Shaping a minibinder against a Pasteurellaceae toxin

How does a binder cover greasy side chains when charged ones lie right beside them? That was the problem posed by our target, a toxin from Pasteurellaceae, or possibly one domain of it. Its largely helical site mixed leucine, phenylalanine, isoleucine and valine with arginine, glutamate and lysine, whose charges are costly to bury without a partner.

The target sequence was: MYKLSAQALRDQEKLFRYSISQFGVQQTESYFADLKHILNLLADFPTMGTSAEYIRGGLRMHTHQSHTIYYRIKADHIFIVRILHNQMNHKRYI

The starting binder, 88 residues long, was: SAAARAAMFRRLERRFGRVRRLFRQYEEATEVEENGSGAERRAAQQLKLDIEDRAERIFQRFLRNERRIRAGEMTEEEDEQEAAEEEQ

A model of the two together, with the target as the first chain:
């Protein structure tokens, strides 16, 4: 089970708009299906990501295609902190 | 084409006006979840799940309708009517 931060929800909308503009509807549909699948896998296997302690204590990350998912492991879920494009300065936006 | 792309973006923006209102509600619910009592916290948690579901349905409806418009299975007017109904 995963829960989204308010910022991560906004990140998904920005990603959606960007992907539509750059790649069109069909590729965006495929990418978002894959993203949802990856979020569910991270929820089922929280340790499959790697440490992002260099940014914040307790933070983990997993890169999927052109984006990195930042999350924290909680007792009964993972908490998705951000979903950022790999070309961004991630320390600035976390 | 440039005209088709511009039309697609106008349809995207129409649907995403509601998403902005949902994001404000999500931020407010997050504050209640962090600061509220047990009943308030549980209600805020449920509202956040509902908002996530609503936002996802808006994304998926846009993708489906754009595919159908491209295939000639749906008109732009039909999509505009659906988007207007979603705001209600």
């Amino acid at each position: 089970m995963y829960k989204l931060s308010a910022q991560a929800l906004r990140d998904q909308e920005k990603l959606f708009r960007y992907s539509i503009s750059q790649f069109g509807v069909q590729q965006t549909e495929s990418y978002f299906a894959d993203l949802k699948h990856i979020l569910n896998l991270l929820a089922d296997f929280p340790t499959m990501g790697t440490s992002a302690e260099y940014i914040r204590g307790g933070l983990r990350m997993h890169t999927h295609q052109s984006h990195t998912i930042y999350y924290r492991i909680k007792a009964d879920h993972i908490f998705i902190v951000r979903i950022l494009h790999n070309q961004m300065n991630h320390k600035r936006y976390i | 084409s440039a005209a088709a792309r511009a039309a697609m973006f106008r349809r995207l923006e129409r649907r995403f006006g509601r998403v902005r209102r949902l994001f404000r509600q999500y931020e407010e619910a997050t504050e209640v979840e962090e600061n509220g009592s047990g009943a308030e916290r549980r209600a805020a948690q449920q509202l956040k799940l509902d908002i996530e579901d609503r936002a996802e349905r808006i994304f998926q409806r846009f993708l489906r309708n754009e595919r159908r418009i491209r295939a000639g299975e749906m008109t732009e007017e039909e999509d505009e009517q659906e988007a207007a109904e979603e705001e209600q």

The binder met the site with two helices. Each round tested one mutation on the baseline, meaning the best design up to that point. All structures were modeled, and the effects on binding are computed estimates that no experiment has checked.

Round 1. L63V, in the binder's second helix, was predicted to be harmless. Leucine had rested against target F16, V25, T28 and E29, and valine kept all of these except T28. A smaller hydrophobic side chain apparently sufficed, but it offered no advantage, so the baseline stood.

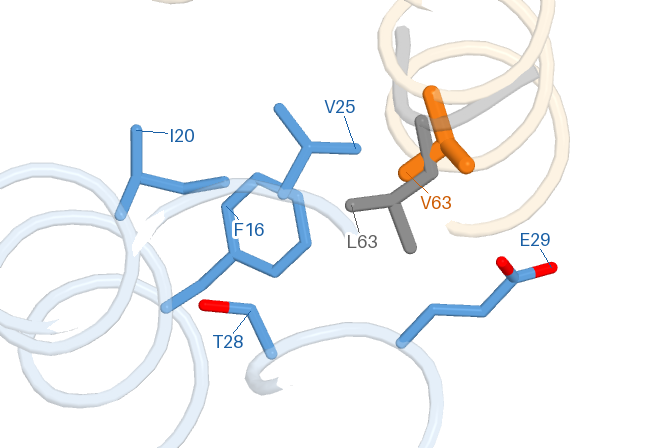
L63V is shown with the old side chain in gray, the new one in orange, and target F16, I20, V25, T28 and E29 in blue. In every panel, a dashed line is a polar contact in that particular model; some don't hold up in repeat predictions, and the text doesn't count them.

Round 2. F59L, one turn earlier on that helix, was predicted to be very harmful. The phenylalanine had lain against target E13 and F16, whereas the leucine variant could not be placed reliably on the target. Leucine may have lacked the necessary reach, though there were no dependable contacts to confirm it. Phenylalanine stayed.

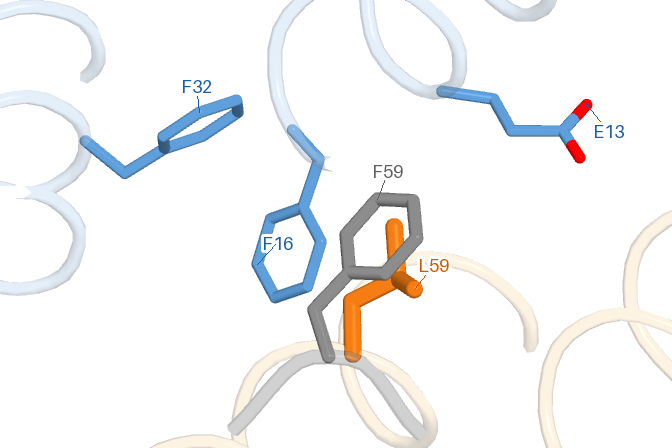
F59L is shown with target E13, F16 and F32.

Round 3. In the first helix, F23I was predicted to be very helpful, and it became the baseline. Both side chains touched target L9, R10 and E13, but binder V19 now reached target E13 too. Replacing the bulky ring with a compact, branched group may have let the helix settle more closely.

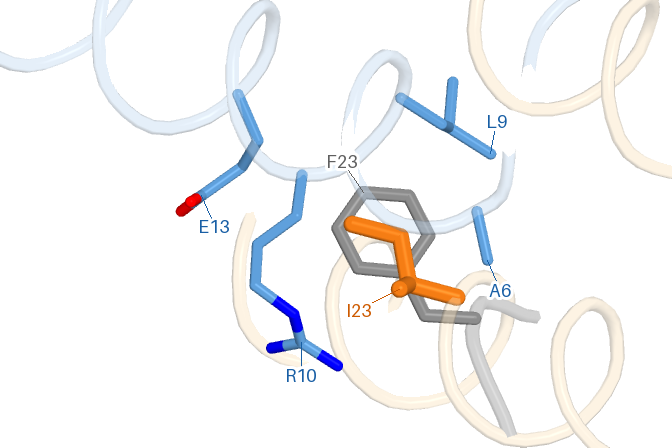
F23I is shown with target A6, L9, R10 and E13.

Round 4. The prediction for F59M was that it was harmless, and the baseline did not change. Here the binder's phenylalanine touched only target F16, as did methionine. Being longer and more flexible than leucine, methionine was perhaps a better substitute for the ring.

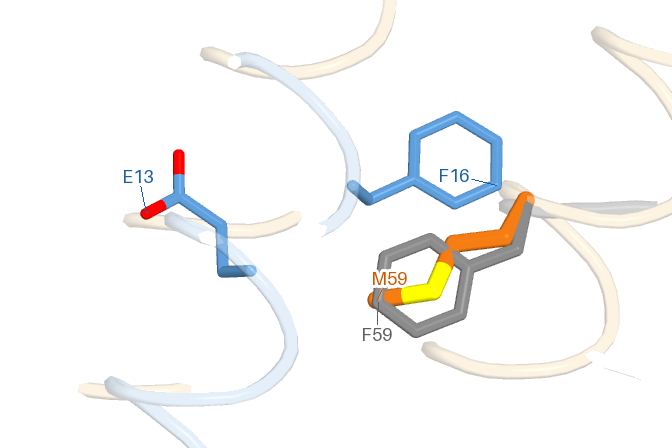
F59M is shown beside target E13 and F16.

Round 5. F9S, early in the first helix, was predicted to be harmless but was not kept. The ring had leaned on target S21, while serine found no lasting partner. That contact therefore seemed to contribute little.

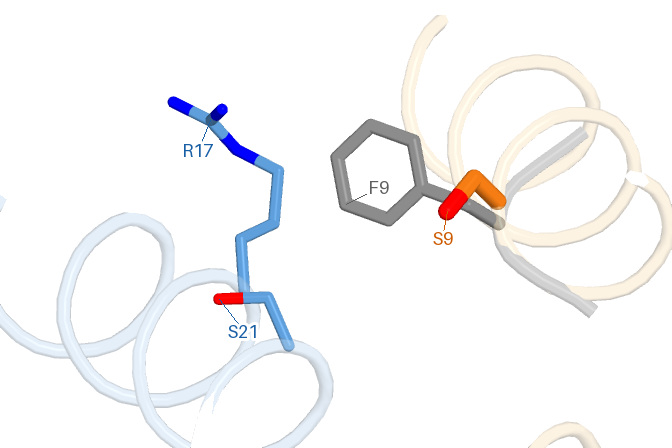
F9S is shown with target R17 and S21.

Round 6. Next door, M8V came out as harmless in the prediction. Methionine had sat against target I20, and the shorter valine only grazed I20 and V25. Looser hydrophobic contact seemed tolerable here, although the baseline retained methionine.

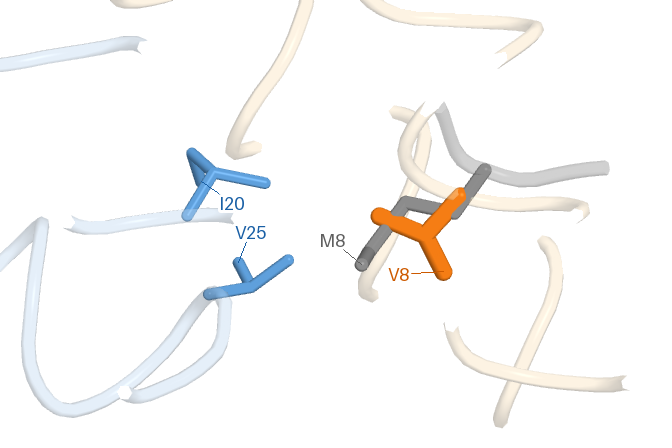
M8V is shown near target I20 and V25.

Round 7. L63D was predicted to be severely harmful and was dropped. Leucine had covered target F16, V25 and E29, but with aspartate no trustworthy arrangement of the complex emerged. A likely cause was the cost of placing a negative charge against nonpolar side chains and beside a glutamate.

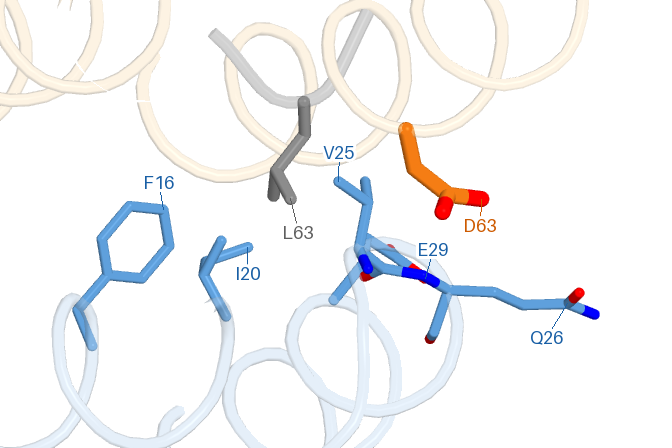
L63D is shown with target F16, I20, V25, Q26 and E29.

Round 8. I23L was predicted to be very harmful, so isoleucine remained. Both isomers touched target L9, R10 and E13, and binder L63 even gained contact with target T28. The contacts did not explain the result. Possibly isoleucine, which branches closer to the backbone, fitted in a way that neither leucine nor phenylalanine could.

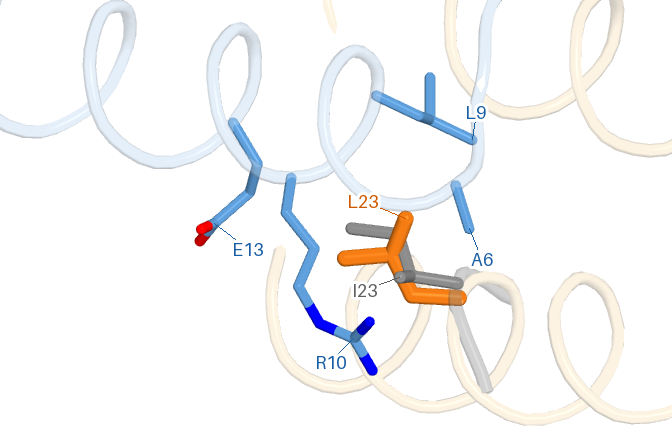
I23L is shown with target A6, L9, R10 and E13.

Round 9. For F16W, in the binder's first helix, the predicted effect was strongly harmful, and the baseline held. Tryptophan kept the contacts with target E13, F16 and R17 and added a hydrogen bond to E13. However, binder L12 lost its hold on target F16, R17 and I20. The larger ring may have propped the surfaces apart, costing more than the hydrogen bond repaid.

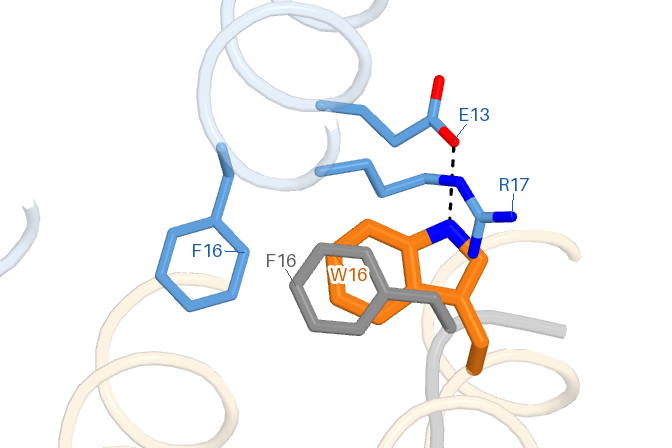
Binder mutation F16W is shown with target E13, F16 and R17.

Round 10. M8E was predicted to be harmful and was set aside. The side chain shifted from target I20 to V25, while binder L63 lost V25 and binder F59 gained target Q12. Since valine had been tolerated, the trouble probably lay in bringing a charge to this hydrophobic patch.

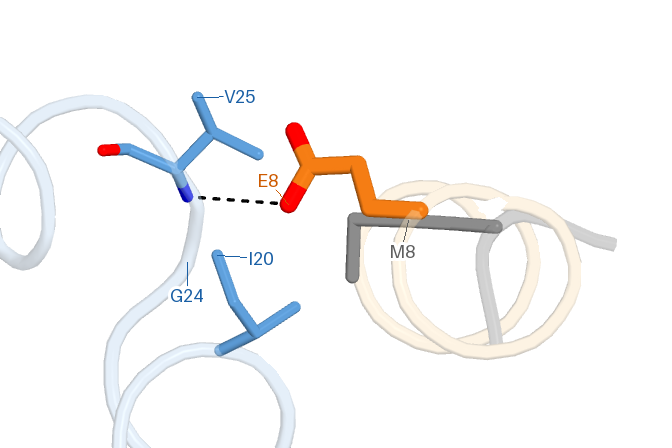
M8E is shown near target I20, G24 and V25.

Round 11. F16M was predicted to be highly helpful, and it joined F23I in the baseline. Methionine preserved the contacts with target E13, F16 and R17. On the other helix, binder F59 gained target E13 and F32, and binder L63 gained target T28. Where tryptophan had seemed to crowd the interface, a slender, flexible chain may have let both helices seat better.

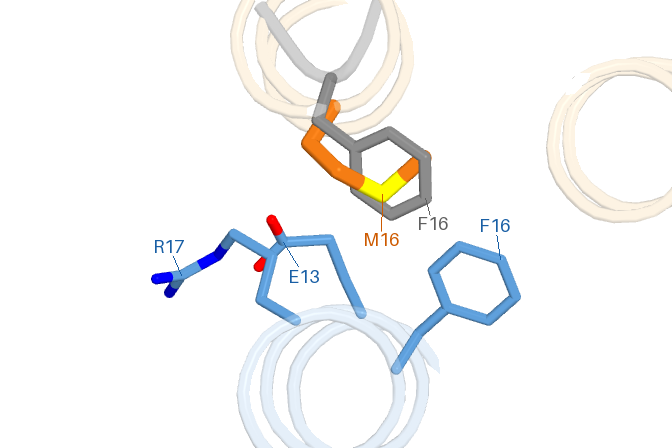
Binder mutation F16M is shown with target E13, F16 and R17.

Round 12. R70A, late in the second helix, was predicted to be harmless and was not adopted. Neither side chain touched the target consistently. Elsewhere, binder E56 lost its salt bridge to target K36 and binder F59 lost target F32, suggesting that neither contact was essential.

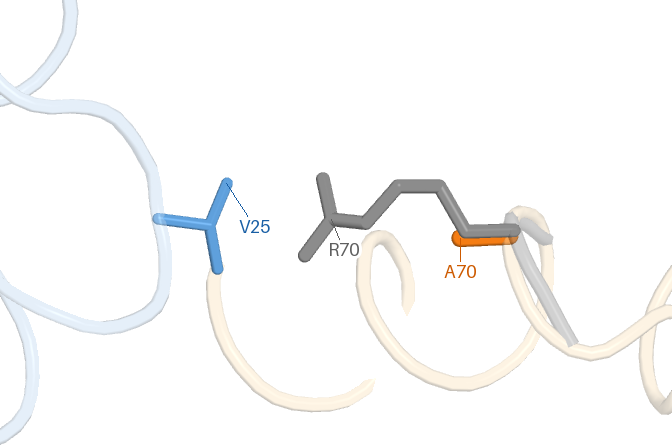
R70A is shown with target V25.

Round 13. Tried on the current baseline, F59L was predicted to be harmful. Phenylalanine had spanned target E13, F16 and F32, but leucine reached only F16. This supported the idea that leucine filled the space poorly, and the ring stayed.

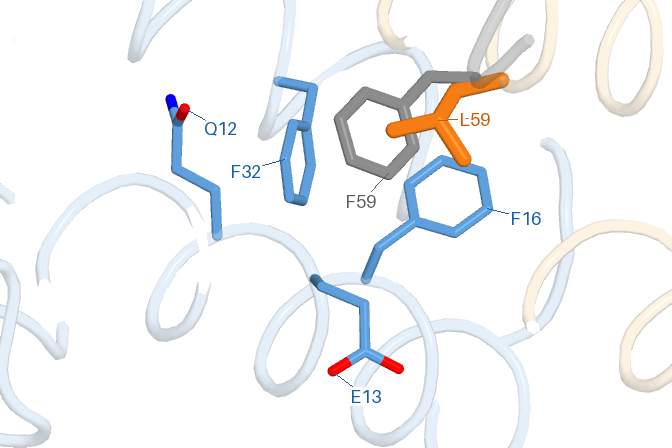
F59L is shown with target Q12, E13, F16 and F32.

Round 14. F9D registered as harmless in the prediction, leaving the baseline as it was. Aspartate merely brushed target S21, where the ring had rested. As with serine, little seemed to depend on this side chain, perhaps because it sat at the rim of the interface.

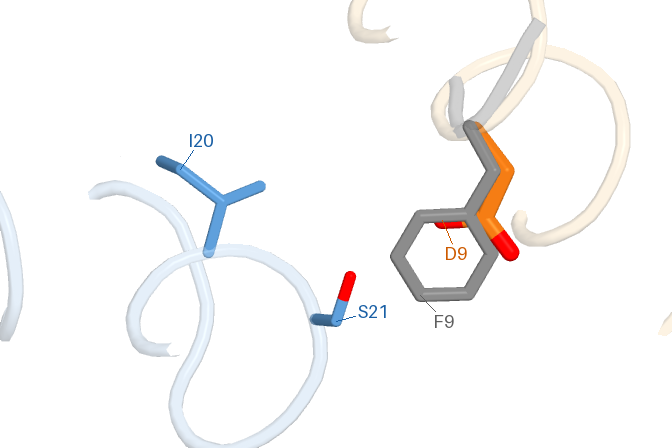
F9D is shown near target I20 and S21.

Round 15. In the second helix, E52M was predicted to be harmless. Glutamate had only skimmed target L4, and methionine made fuller contact with it. The hydrophobic pairing brought no clear benefit, so glutamate remained.

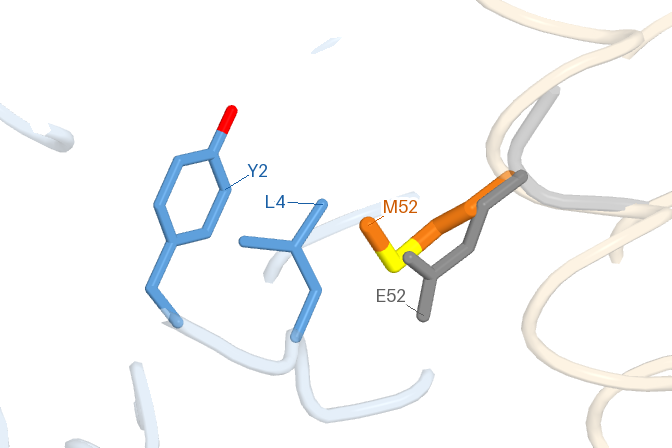
E52M is shown with target Y2 and L4.

Round 16. L63K was predicted to be very harmful and was rejected. Lysine still touched target F16, V25 and E29, but lost T28 and formed no salt bridge with E29. Binder E56 also lost its bridge to target K36, and binder F59 lost target F32. With both charges faring badly and valine tolerated, this position appeared to need a nonpolar side chain.

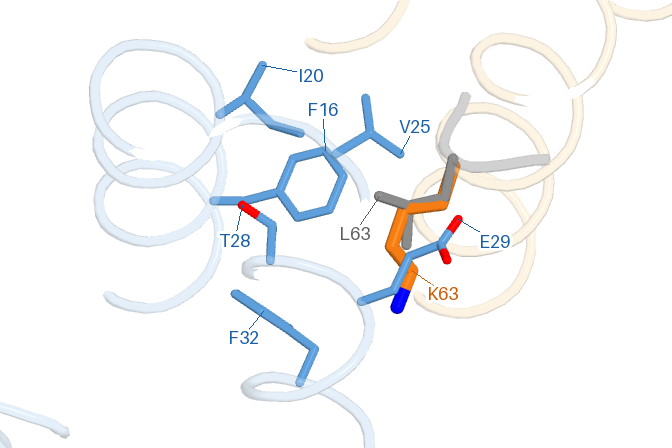
L63K is shown with target F16, I20, V25, T28, E29 and F32.

Round 17. Y26H, in the first helix, was predicted to be helpful and entered the baseline. Histidine kept the hydrogen bond to the backbone of target L4 and the contact with L9, while exchanging target A6 for S5. Binder L49 now met target M1 and K3, and binder E52 also reached K3. The smaller ring may have allowed the second helix to approach the target's N-terminal strand.

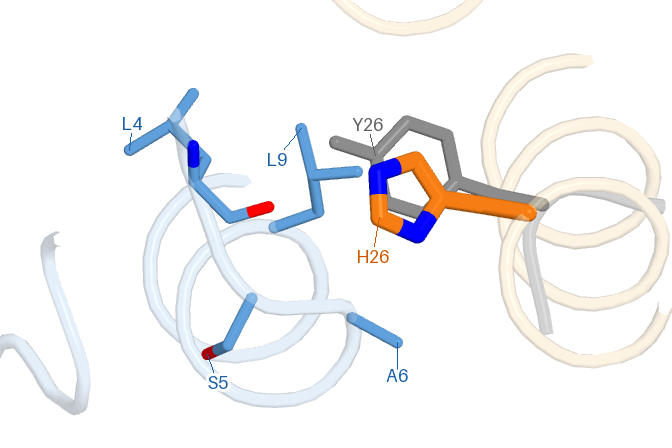
Y26H is shown with target L4, S5, A6 and L9.

Round 18. The predicted effect of L49E, in the second helix, was harmless. Leucine's contacts with target M1 and K3 gave way to a salt bridge with K3. The two kinds of interaction seemed an even trade, and leucine was retained.

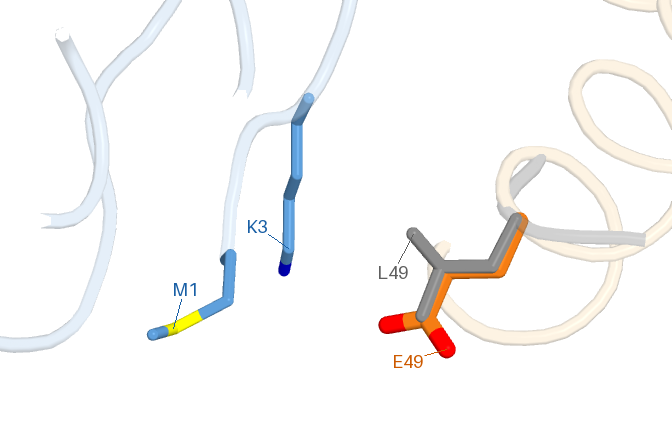
L49E is shown beside target M1 and K3.

Round 19. Q60G, also in the second helix, was predicted to be harmless. Neither residue had a stable partner on the target, although binder E56 gained packing against target K36. Glycine often destabilizes helices, but no penalty was apparent here, and the baseline stood.

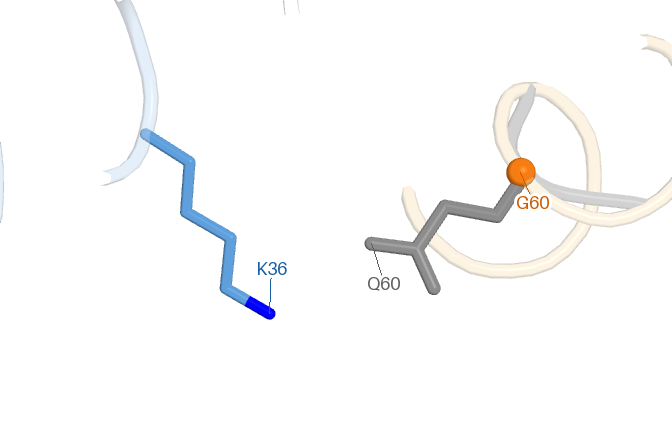
Q60G is shown with target K36.

The best design overall was the baseline from round 17, which carried F23I, F16M and Y26H and was predicted to be far better than the start.

Its sequence was: SAAARAAMFRRLERRMGRVRRLIRQHEEATEVEENGSGAERRAAQQLKLDIEDRAERIFQRFLRNERRIRAGEMTEEEDEQEAAEEEQ

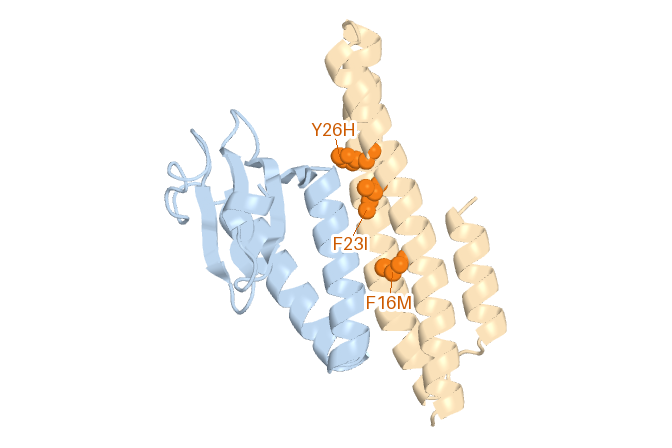
The whole final complex is shown with the target in pale blue, the binder in pale orange, and the side chains that differ from the start as orange spheres.

So what did this target want from a binder? Along the first helix, the predictions favored fit over bulk. They preferred flexible methionine at position 16 against target E13, F16 and R17, and isoleucine at 23 against target L9 and R10. At 26 they preferred histidine, a smaller ring that still hydrogen-bonded to the backbone of target L4. On the second helix, they favored hydrophobic cover for target F16: phenylalanine at 59, with methionine tolerated when tried, and leucine or valine at 63.

Around that core, the final model paired binder R20, E27, E56 and R67 with target E13, R10, K36 and E29, respectively, though none of these binder residues was mutated. Binder positions 9, 49, 52, 60 and 70 accepted the substitutions tried. The predictions argued against tryptophan at 16, leucine at 23 or 59, glutamate at 8, and a charge of either sign at 63.